Client: The target is a bacterial flavodoxin.

Target sequence: MSKIGIFYATGKGDTQKACEYLASKLTAEILPVKDAGSEDFLKFDLLILASPSYGFGELQKDWEAKLETLKNADLSGKKVAILAVGNQERHPDSFCGGTVEFLPCIKKAKLIGATPNDGYKFDHSQSFINGKFIGLAIDTKGDAAYEAKLDKWAKQLKAEL

Starting minibinder: EEVLLAATTKNYILELRRGIKDGKIYYAFFVFDKEGNMVLVFEFKESEEKLAREVFYTLRDRGVKGLKEFLADKGEDFLLGMAELLEENQ

This is the structural model for those sequences.
Amino acid sequence: MSKIGIFYATGKGDTQKACEYLASKLTAEILPVKDAGSEDFLKFDLLILASPSYGFGELQKDWEAKLETLKNADLSGKKVAILAVGNQERHPDSFCGGTVEFLPCIKKAKLIGATPNDGYKFDHSQSFINGKFIGLAIDTKGDAAYEAKLDKWAKQLKAEL
Amino acid sequence: EEVLLAATTKNYILELRRGIKDGKIYYAFFVFDKEGNMVLVFEFKESEEKLAREVFYTLRDRGVKGLKEFLADKGEDFLLGMAELLEENQ
């Protein structure tokens, strides 16, 4: 029915591994964002934008390099969901906050998949707005059960399509 | 972590704080609802102290609508996107 594409940036592969798991649950195509052009963004009904959030809440460099390409793609009529990979212990005062950089790039699309915090401990995050993350936030190093959050999110995304 | 500015408006409790992270000064502008729940945080680098204070005063004095106008005029694209999400959940 709906075509789903996952576009990921990754550092040490943790985000890629999470995205591969999610793709199996959604029957989604998966592409490294460094290899994507505007034509690739336009192929799908739902785009899942996945990135680690490092340091002061910035996106991984491969996504940073593609933000303008995404902004210039005509996403009218499409839906977008955001997957953030963070580290509660190392970055509690900027947990998954870098994903707000996607917001100006997806204004013509419908943002779906916002989630409440589910058991994580962090001080604050720019991406946690009015009681919800703007997408799903997971901690692949500090939460051995993060796949359960991906399972729940996959069901949510199917319902929101 | 040091509170620099604080205010209470009809809808929000506002605090602009200054802290140190990884040896660098930063600013965080916290917006809480009337029940004390955090509803939005803007983060600013050390070089953005003037912007942080302007965002604080604009929200205090002109509400969310005025803040969105200010952020648009400044070209603060993702901060504007964040403020837009706050209003959507009214």
């Amino acid at each position: 029915m709906s075509k789903i594409g996952i576009f990921y940036a990754t550092g040490k592969g943790d985000t890629q591994k999470a995205c591969e798991y999610l793709a199996s649950k959604l029957t989604a195509e998966i592409l490294p964002v460094k290899d994507a052009g505007s034509e690739d963004f336009l192929k799908f009904d739902l785009l899942i934008l996945a990135s680690p959030s490092y340091g002061f809440g910035e996106l991984q460099k491969d996504w940073e390099a593609k933000l303008e390409t995404l902004k210039n793609a005509d996403l009218s009529g499409k839906k977008v969901a955001i997957l953030a990979v963070g580290n509660q212990e190392r970055h509690p005062d900027s947990f998954c906050g870098g994903t707000v950089e996607f917001l100006p790039c997806i204004k013509k699309a419908k943002l779906i998949g916002a989630t409440p915090n589910d058991g994580y401990k962090f001080d604050h995050s720019q991406s946690f707005i009015n009681g919800k993350f703007i997408g799903l936030a997971i901690d692949t190093k500090g939460d051995a059960a993060y796949e359960a959050k991906l399972d729940k999110w996959a069901k949510q995304l199917k319902a929101e399509l | 972590e040091e509170v620099l500015l604080a205010a209470t408006t009809k809808n929000y409790i506002l605090e602009l704080r200054r802290g140190i992270k990884d040896g660098k000064i930063y600013y965080a502008f916290f917006v809480f609802d009337k029940e004390g729940n955090m509803v939005l945080v803007f983060e600013f680098k050390e070089s953005e102290e003037k912007l942080a204070r302007e965002v604080f005063y604009t929200l205090r004095d002109r509400g969310v609508k005025g803040l969105k106008e200010f952020l648009a005029d400044k070209g603060e694209d993702f901060l504007l996107g964040m403020a837009e999400l706050l209003e959507e959940n009214q």

Consultant: All structures and binding changes here are computed predictions, unconfirmed by measurement.

Client: Does the G81Y plus M82F candidate retain less affinity than the starting baseline?

Consultant: Yes, it is predicted to retain less. In binder helix 3, Tyr81 rests against target Leu103, which glycine only grazes, while Phe82 keeps methionine's contacts with target Val100 and Ile129 but loses Gln126. Binder Lys21 also loses its salt bridge to target Asp93. Two added rings may crowd the interface.

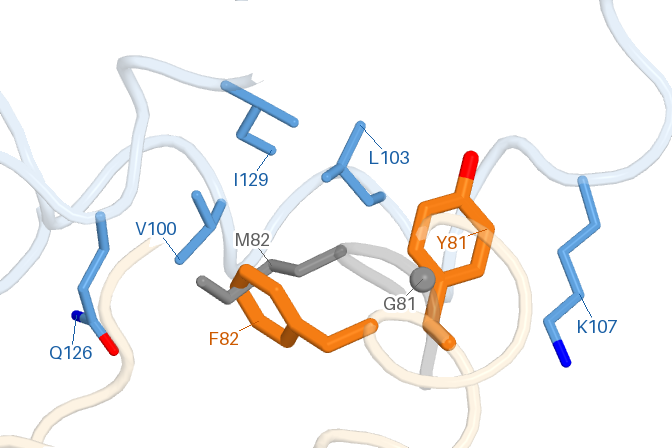
G81Y and M82F, with old side chains gray, new ones orange, and target residues including Val100, Leu103 and Ile129 blue. These views use one predicted model apiece and draw its polar contacts as dashes; the text goes by what most predictions agree on, which may be fewer bonds.

Client: Is the L40R version a better binder?

Consultant: No, it is predicted to be much poorer. Leu40, on binder strand 4, brushes target Phe128 and Ile129. With arginine, no reliable binding arrangement emerges, perhaps because a charge suits those nonpolar neighbours badly.

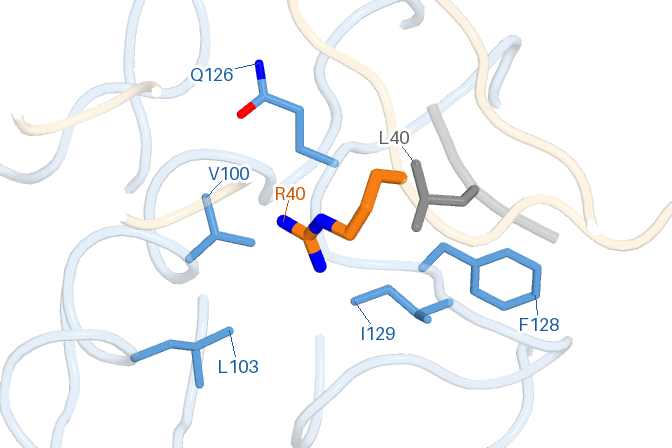
L40R beside target Phe128 and Ile129.

Client: Tell me if F44M compromises binding.

Consultant: Yes, severely, in the prediction. Neither side chain at this strand 4 position touches the target consistently, so contacts don't explain it. The ring may support the binder's own fold.

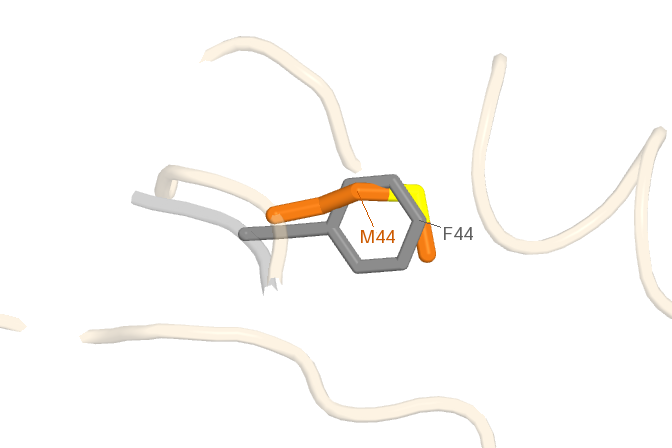
F44M, with no target residue close enough to draw.

Client: Would dropping F78D mean missing a better binder?

Consultant: No, predicted binding declines sharply. Phe78, in binder helix 3, lies against target Val100, Glu101 and Pro104, whereas the aspartate candidate cannot be placed confidently. Losing a broad nonpolar face and putting negative charge near Glu101 could both contribute.

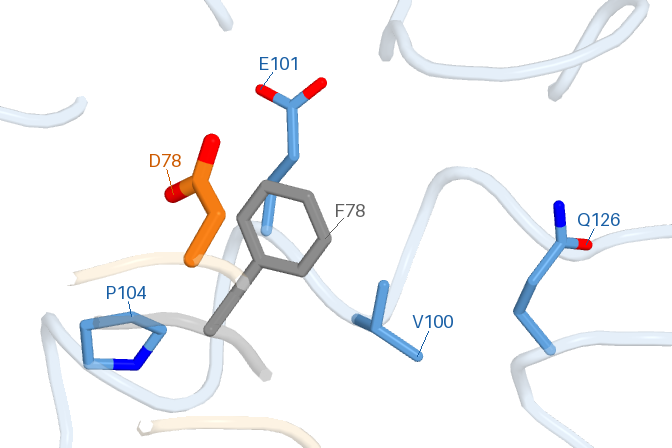
F78D beside target Val100, Glu101 and Pro104.

Client: Before I order L86F, does it hurt binding?

Consultant: No, it is predicted to help greatly. Leu86, in binder helix 3, hardly reaches target Ile129 and Asn130. Phenylalanine presses against both and gains a backbone hydrogen bond with Asn130, while binder Leu85 picks up target Leu111. The larger ring probably seats the helix more snugly against this loop. This candidate becomes the baseline.

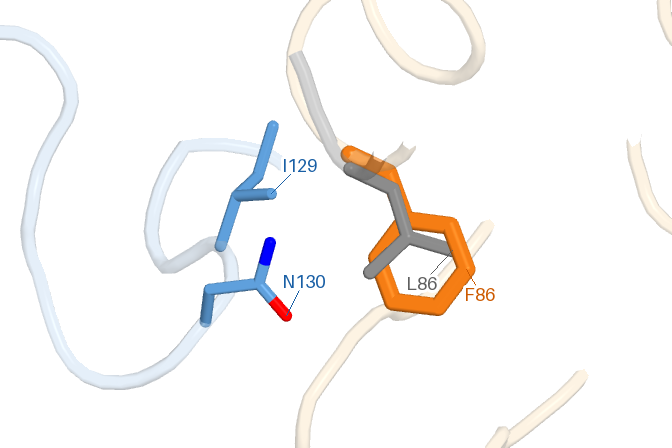
L86F beside target Ile129 and Asn130.

Client: Is E1A with Y26F favourable or unfavourable?

Consultant: Neither; the prediction looks neutral. Alanine at the binder's N-terminus removes Glu1's hydrogen bond to target His124. On strand 3, binder Tyr26 leans on target Phe56, whereas Phe26 only skims target Asp93. Both original contacts seem dispensable, and the baseline stays.

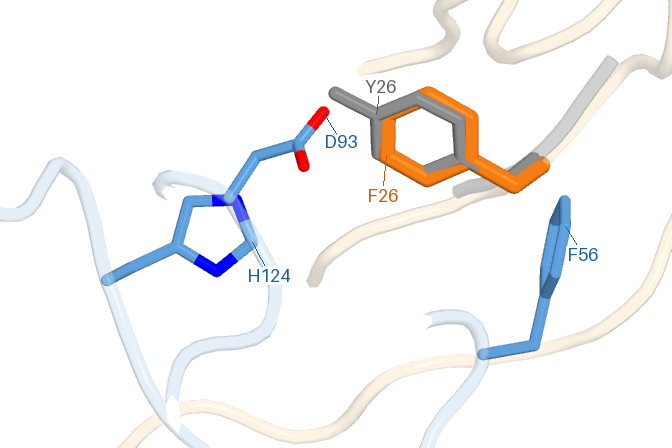
Y26F with target Phe56, Asp93 and His124.

Client: Does F30Y with F78H retain less affinity?

Consultant: No, predicted affinity is about the same. On binder strand 3, Tyr30 keeps phenylalanine's contact with target His124 and adds a hydrogen bond, while binder Glu1 loses its own. Binder His78 holds target Val100 and Pro104 but not Glu101. A ring may suffice there, or a gain and a loss may cancel. Neither substitution is kept.

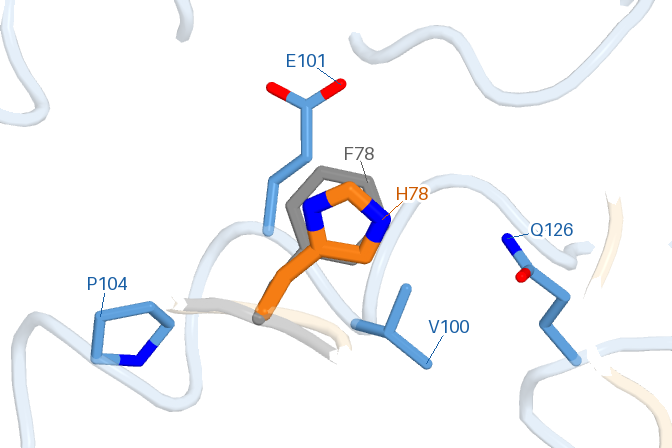
F78H beside target Val100, Glu101 and Pro104.

Client: Does L40F make a better binder?

Consultant: No, a far poorer one is predicted. In this baseline, binder Leu40 sits against target Ile129, as does phenylalanine. However, strand 4 contacts rearrange: binder Val41 gains target Ser125, binder Val39 stops packing against target Asn130, and binder Glu43 loses its hydrogen bond to target Ser94. The ring may displace the strand.

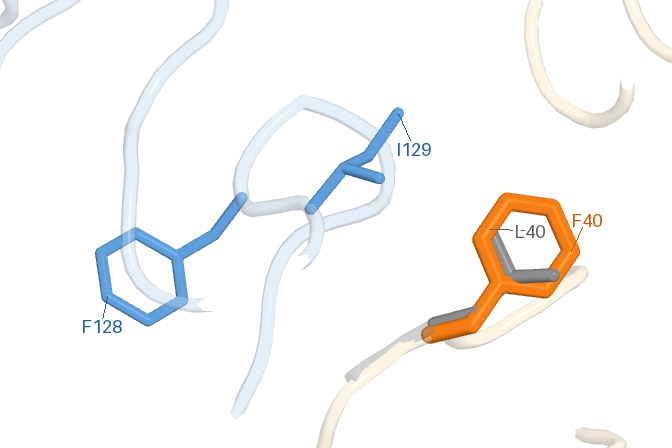
L40F beside target Phe128 and Ile129.

Client: Does K21W compromise binding?

Consultant: No, modelled binding is essentially unchanged. On binder strand 2, tryptophan touches target Phe56 and Asp93 as lysine does, but cannot form the Asp93 salt bridge. Its broader surface may compensate. The baseline keeps lysine.

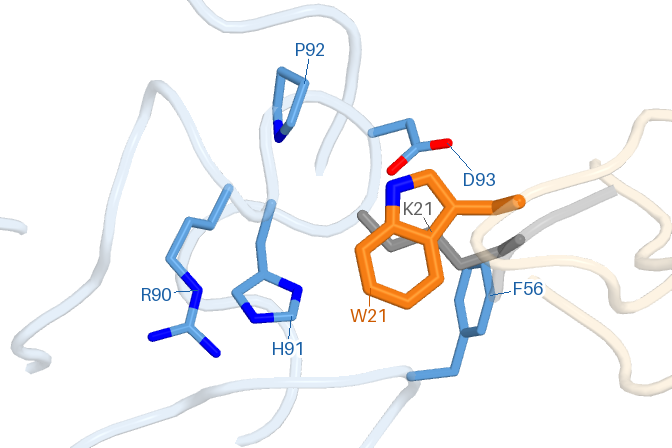
K21W beside target Phe56 and Asp93.

Client: If I leave out F42H, am I missing a better binder?

Consultant: No, expected binding falls steeply. Phe42, on binder strand 4, only grazes target Gln126, yet histidine leaves the complex uncertain. So light a contact explains little; a more polar ring might disturb the binder's internal packing.

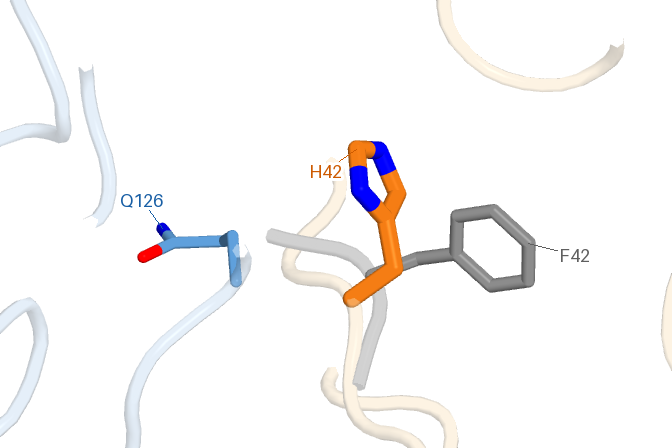
F42H beside target Gln126.

Client: Before Y26I with G81M goes on the order sheet, does it hurt?

Consultant: Yes, predicted binding suffers. Binder Ile26 preserves tyrosine's contact with target Phe56, and binder Met81 reaches beyond glycine to meet target Leu103 and Lys107. But binder Glu1 and Glu43 lose hydrogen bonds, and binder Phe78 loses target Glu101. The blame cannot be assigned to either substitution.

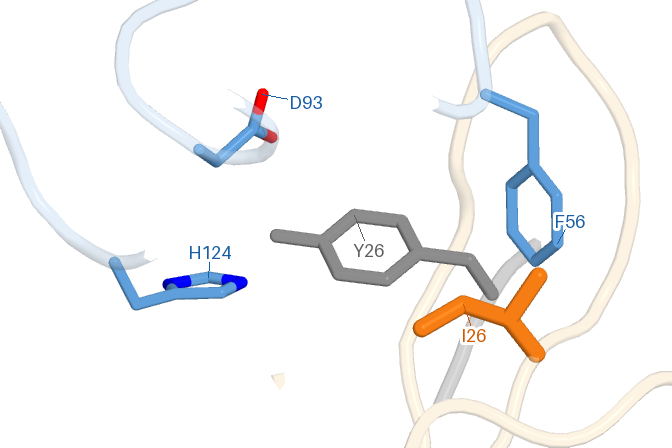
Y26I with target Phe56, Asp93 and His124.

Client: State whether L40Y is favourable or unfavourable.

Consultant: Strongly unfavourable, as computed. Leucine's fit against target Ile129 gives way to a complex with no dependable arrangement. Alongside arginine and phenylalanine, this suggests a space with little room for anything larger than leucine.

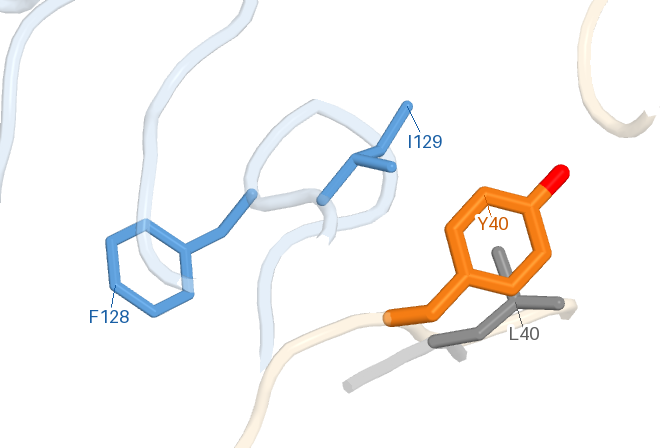
L40Y beside target Phe128 and Ile129.

Client: Does Y26V with G81V retain less affinity?

Consultant: Yes, far less is predicted. Binder Val26 loses tyrosine's hold on target Phe56, and binder Lys21 loses target Asp93. Binder Val81 presses on target Leu103 and Lys107, where glycine leaves space. Branched valine may fit this helix poorly, though its effect isn't isolated.

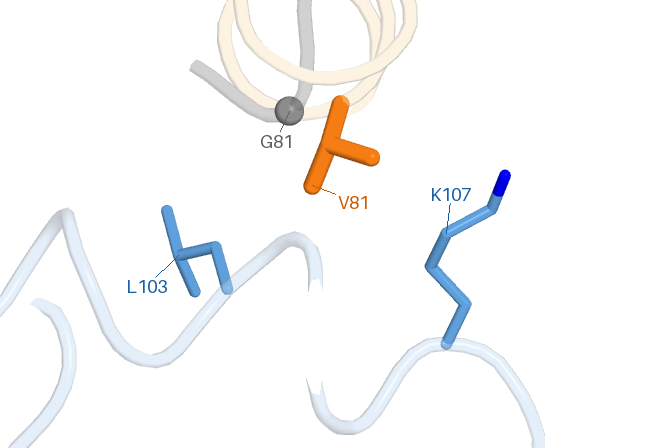
G81V beside target Leu103 and Lys107.

Client: Is F42D with L85V a better binder?

Consultant: No, it is modelled as much poorer, with no trustworthy placement. Leu85, in binder helix 3, nestles among target Leu103, Leu111, Ile129 and Ile134. Valine may underfill that hydrophobic patch, while aspartate puts a charge where binder Phe42, with its faint target contact, may support the fold. Either could be responsible.

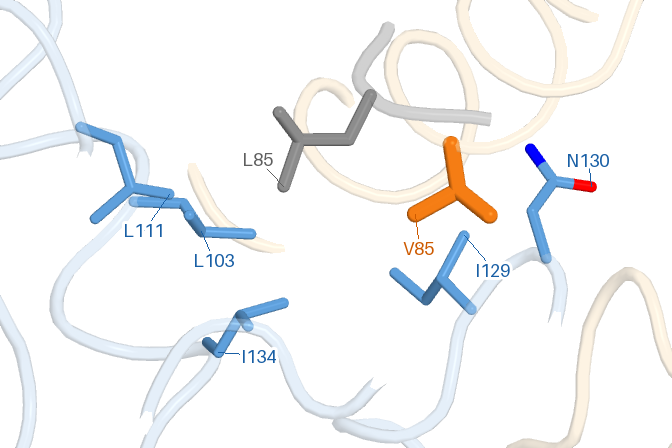
L85V laid onto the baseline's pose, with target Leu103, Leu111, Ile129 and Ile134.

Client: Tell me whether F86M compromises binding.

Consultant: Yes, predicted binding weakens. Binder Met86 keeps the backbone hydrogen bond to target Asn130 but loses the ring's packing against Ile129 and Asn130. As with leucine, a nonpolar chain seems unable to replace the flat aromatic surface.

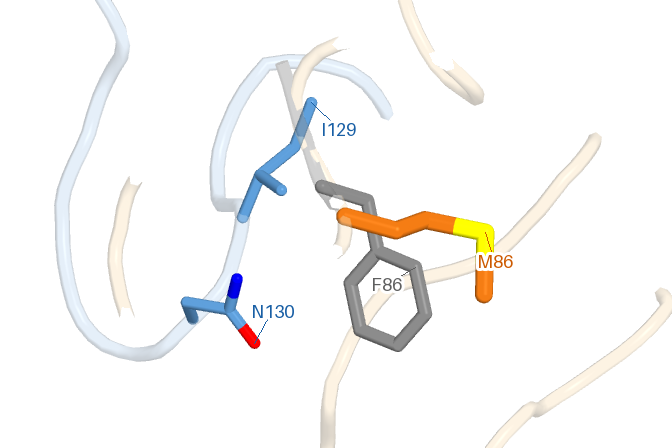
F86M beside target Ile129 and Asn130.

Client: Would skipping M82F alone mean missing a better binder?

Consultant: No, computed binding drops heavily. Binder Met82 fits among target Val100, Gln126 and Ile129, while phenylalanine yields no convincing complex. A flexible chain probably suits this space better than a rigid ring. Why the earlier pairing with G81Y costs less is unclear.

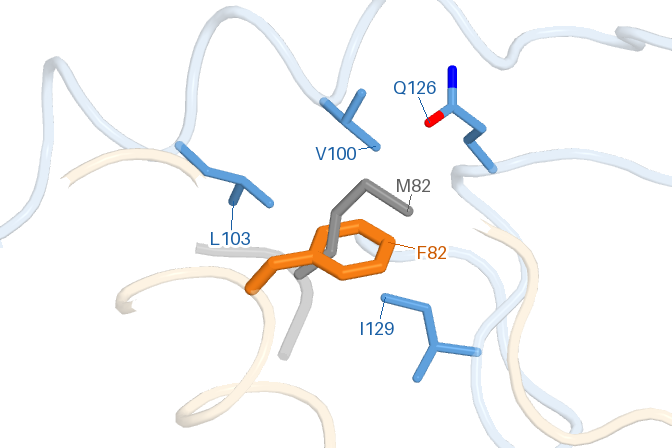
M82F beside target Val100, Gln126 and Ile129.

Client: Before I order F42M with L85Y, does it hurt binding?

Consultant: No, it is predicted to help, and both substitutions are kept. Binder Met42 skims target Gln126 as phenylalanine does, and binder Tyr85 retains leucine's target partners, Leu103, Leu111, Ile129 and Ile134. Binder Asn89 trades packing against target Asn130 for a backbone hydrogen bond, while binder Met82 loses Ile129. Tyrosine may fill the patch more fully while methionine preserves nonpolar packing, but neither can be credited separately.

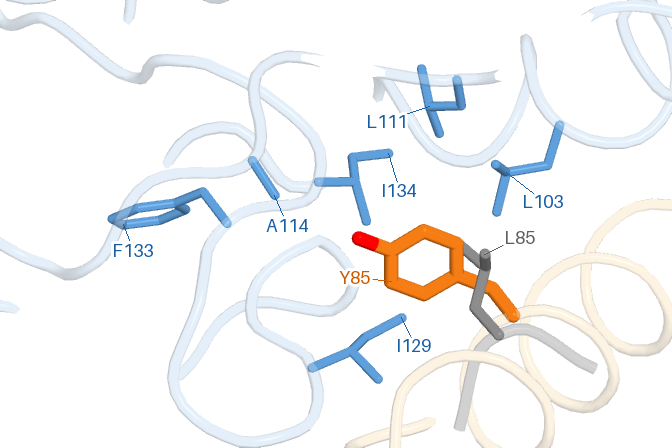
L85Y beside target Leu103, Leu111, Ile129 and Ile134.

Client: Which candidate is best overall?

Consultant: The one carrying F42M, L85Y and L86F. It has a confidently modelled interface and is predicted to bind far better than the start.

Its sequence: EEVLLAATTKNYILELRRGIKDGKIYYAFFVFDKEGNMVLVMEFKESEEKLAREVFYTLRDRGVKGLKEFLADKGEDFLLGMAEYFEENQ

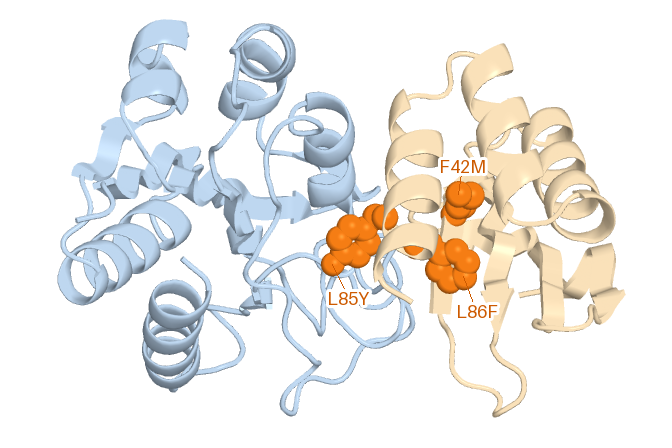
The final complex, with the target pale blue, the binder pale orange, and the F42M, L85Y and L86F side chains as orange spheres.

Client: What does this target want from a binder?

Consultant: The predictions favour a largely hydrophobic face on binder helix 3. The clearest preference is Phe86 against target Ile129 and Asn130. Beside it, they favour tyrosine or leucine at binder position 85 in the patch around target Leu111, flexible methionine at 82 near target Val100, and a ring at 78 over target Pro104. Binder Asp77 and Glu84 form modelled salt bridges with target Lys71 and Lys107, though no candidate tests them.

Binder strand 4 follows the target's His124 to Asn130 loop, hydrogen bonding through its own Val39 and Glu43. On that strand, the predictions favour Leu40, Phe44 and a nonpolar residue at 42, even where target contact is minimal. Binder positions 1, 21 and 30 appear more tolerant.

They argue against larger residues at binder position 40, polar ones at 42, aspartate at 78 and phenylalanine at 82. Keeping Gly81 and an aromatic residue at 26 also looks prudent, although that evidence comes only from paired substitutions.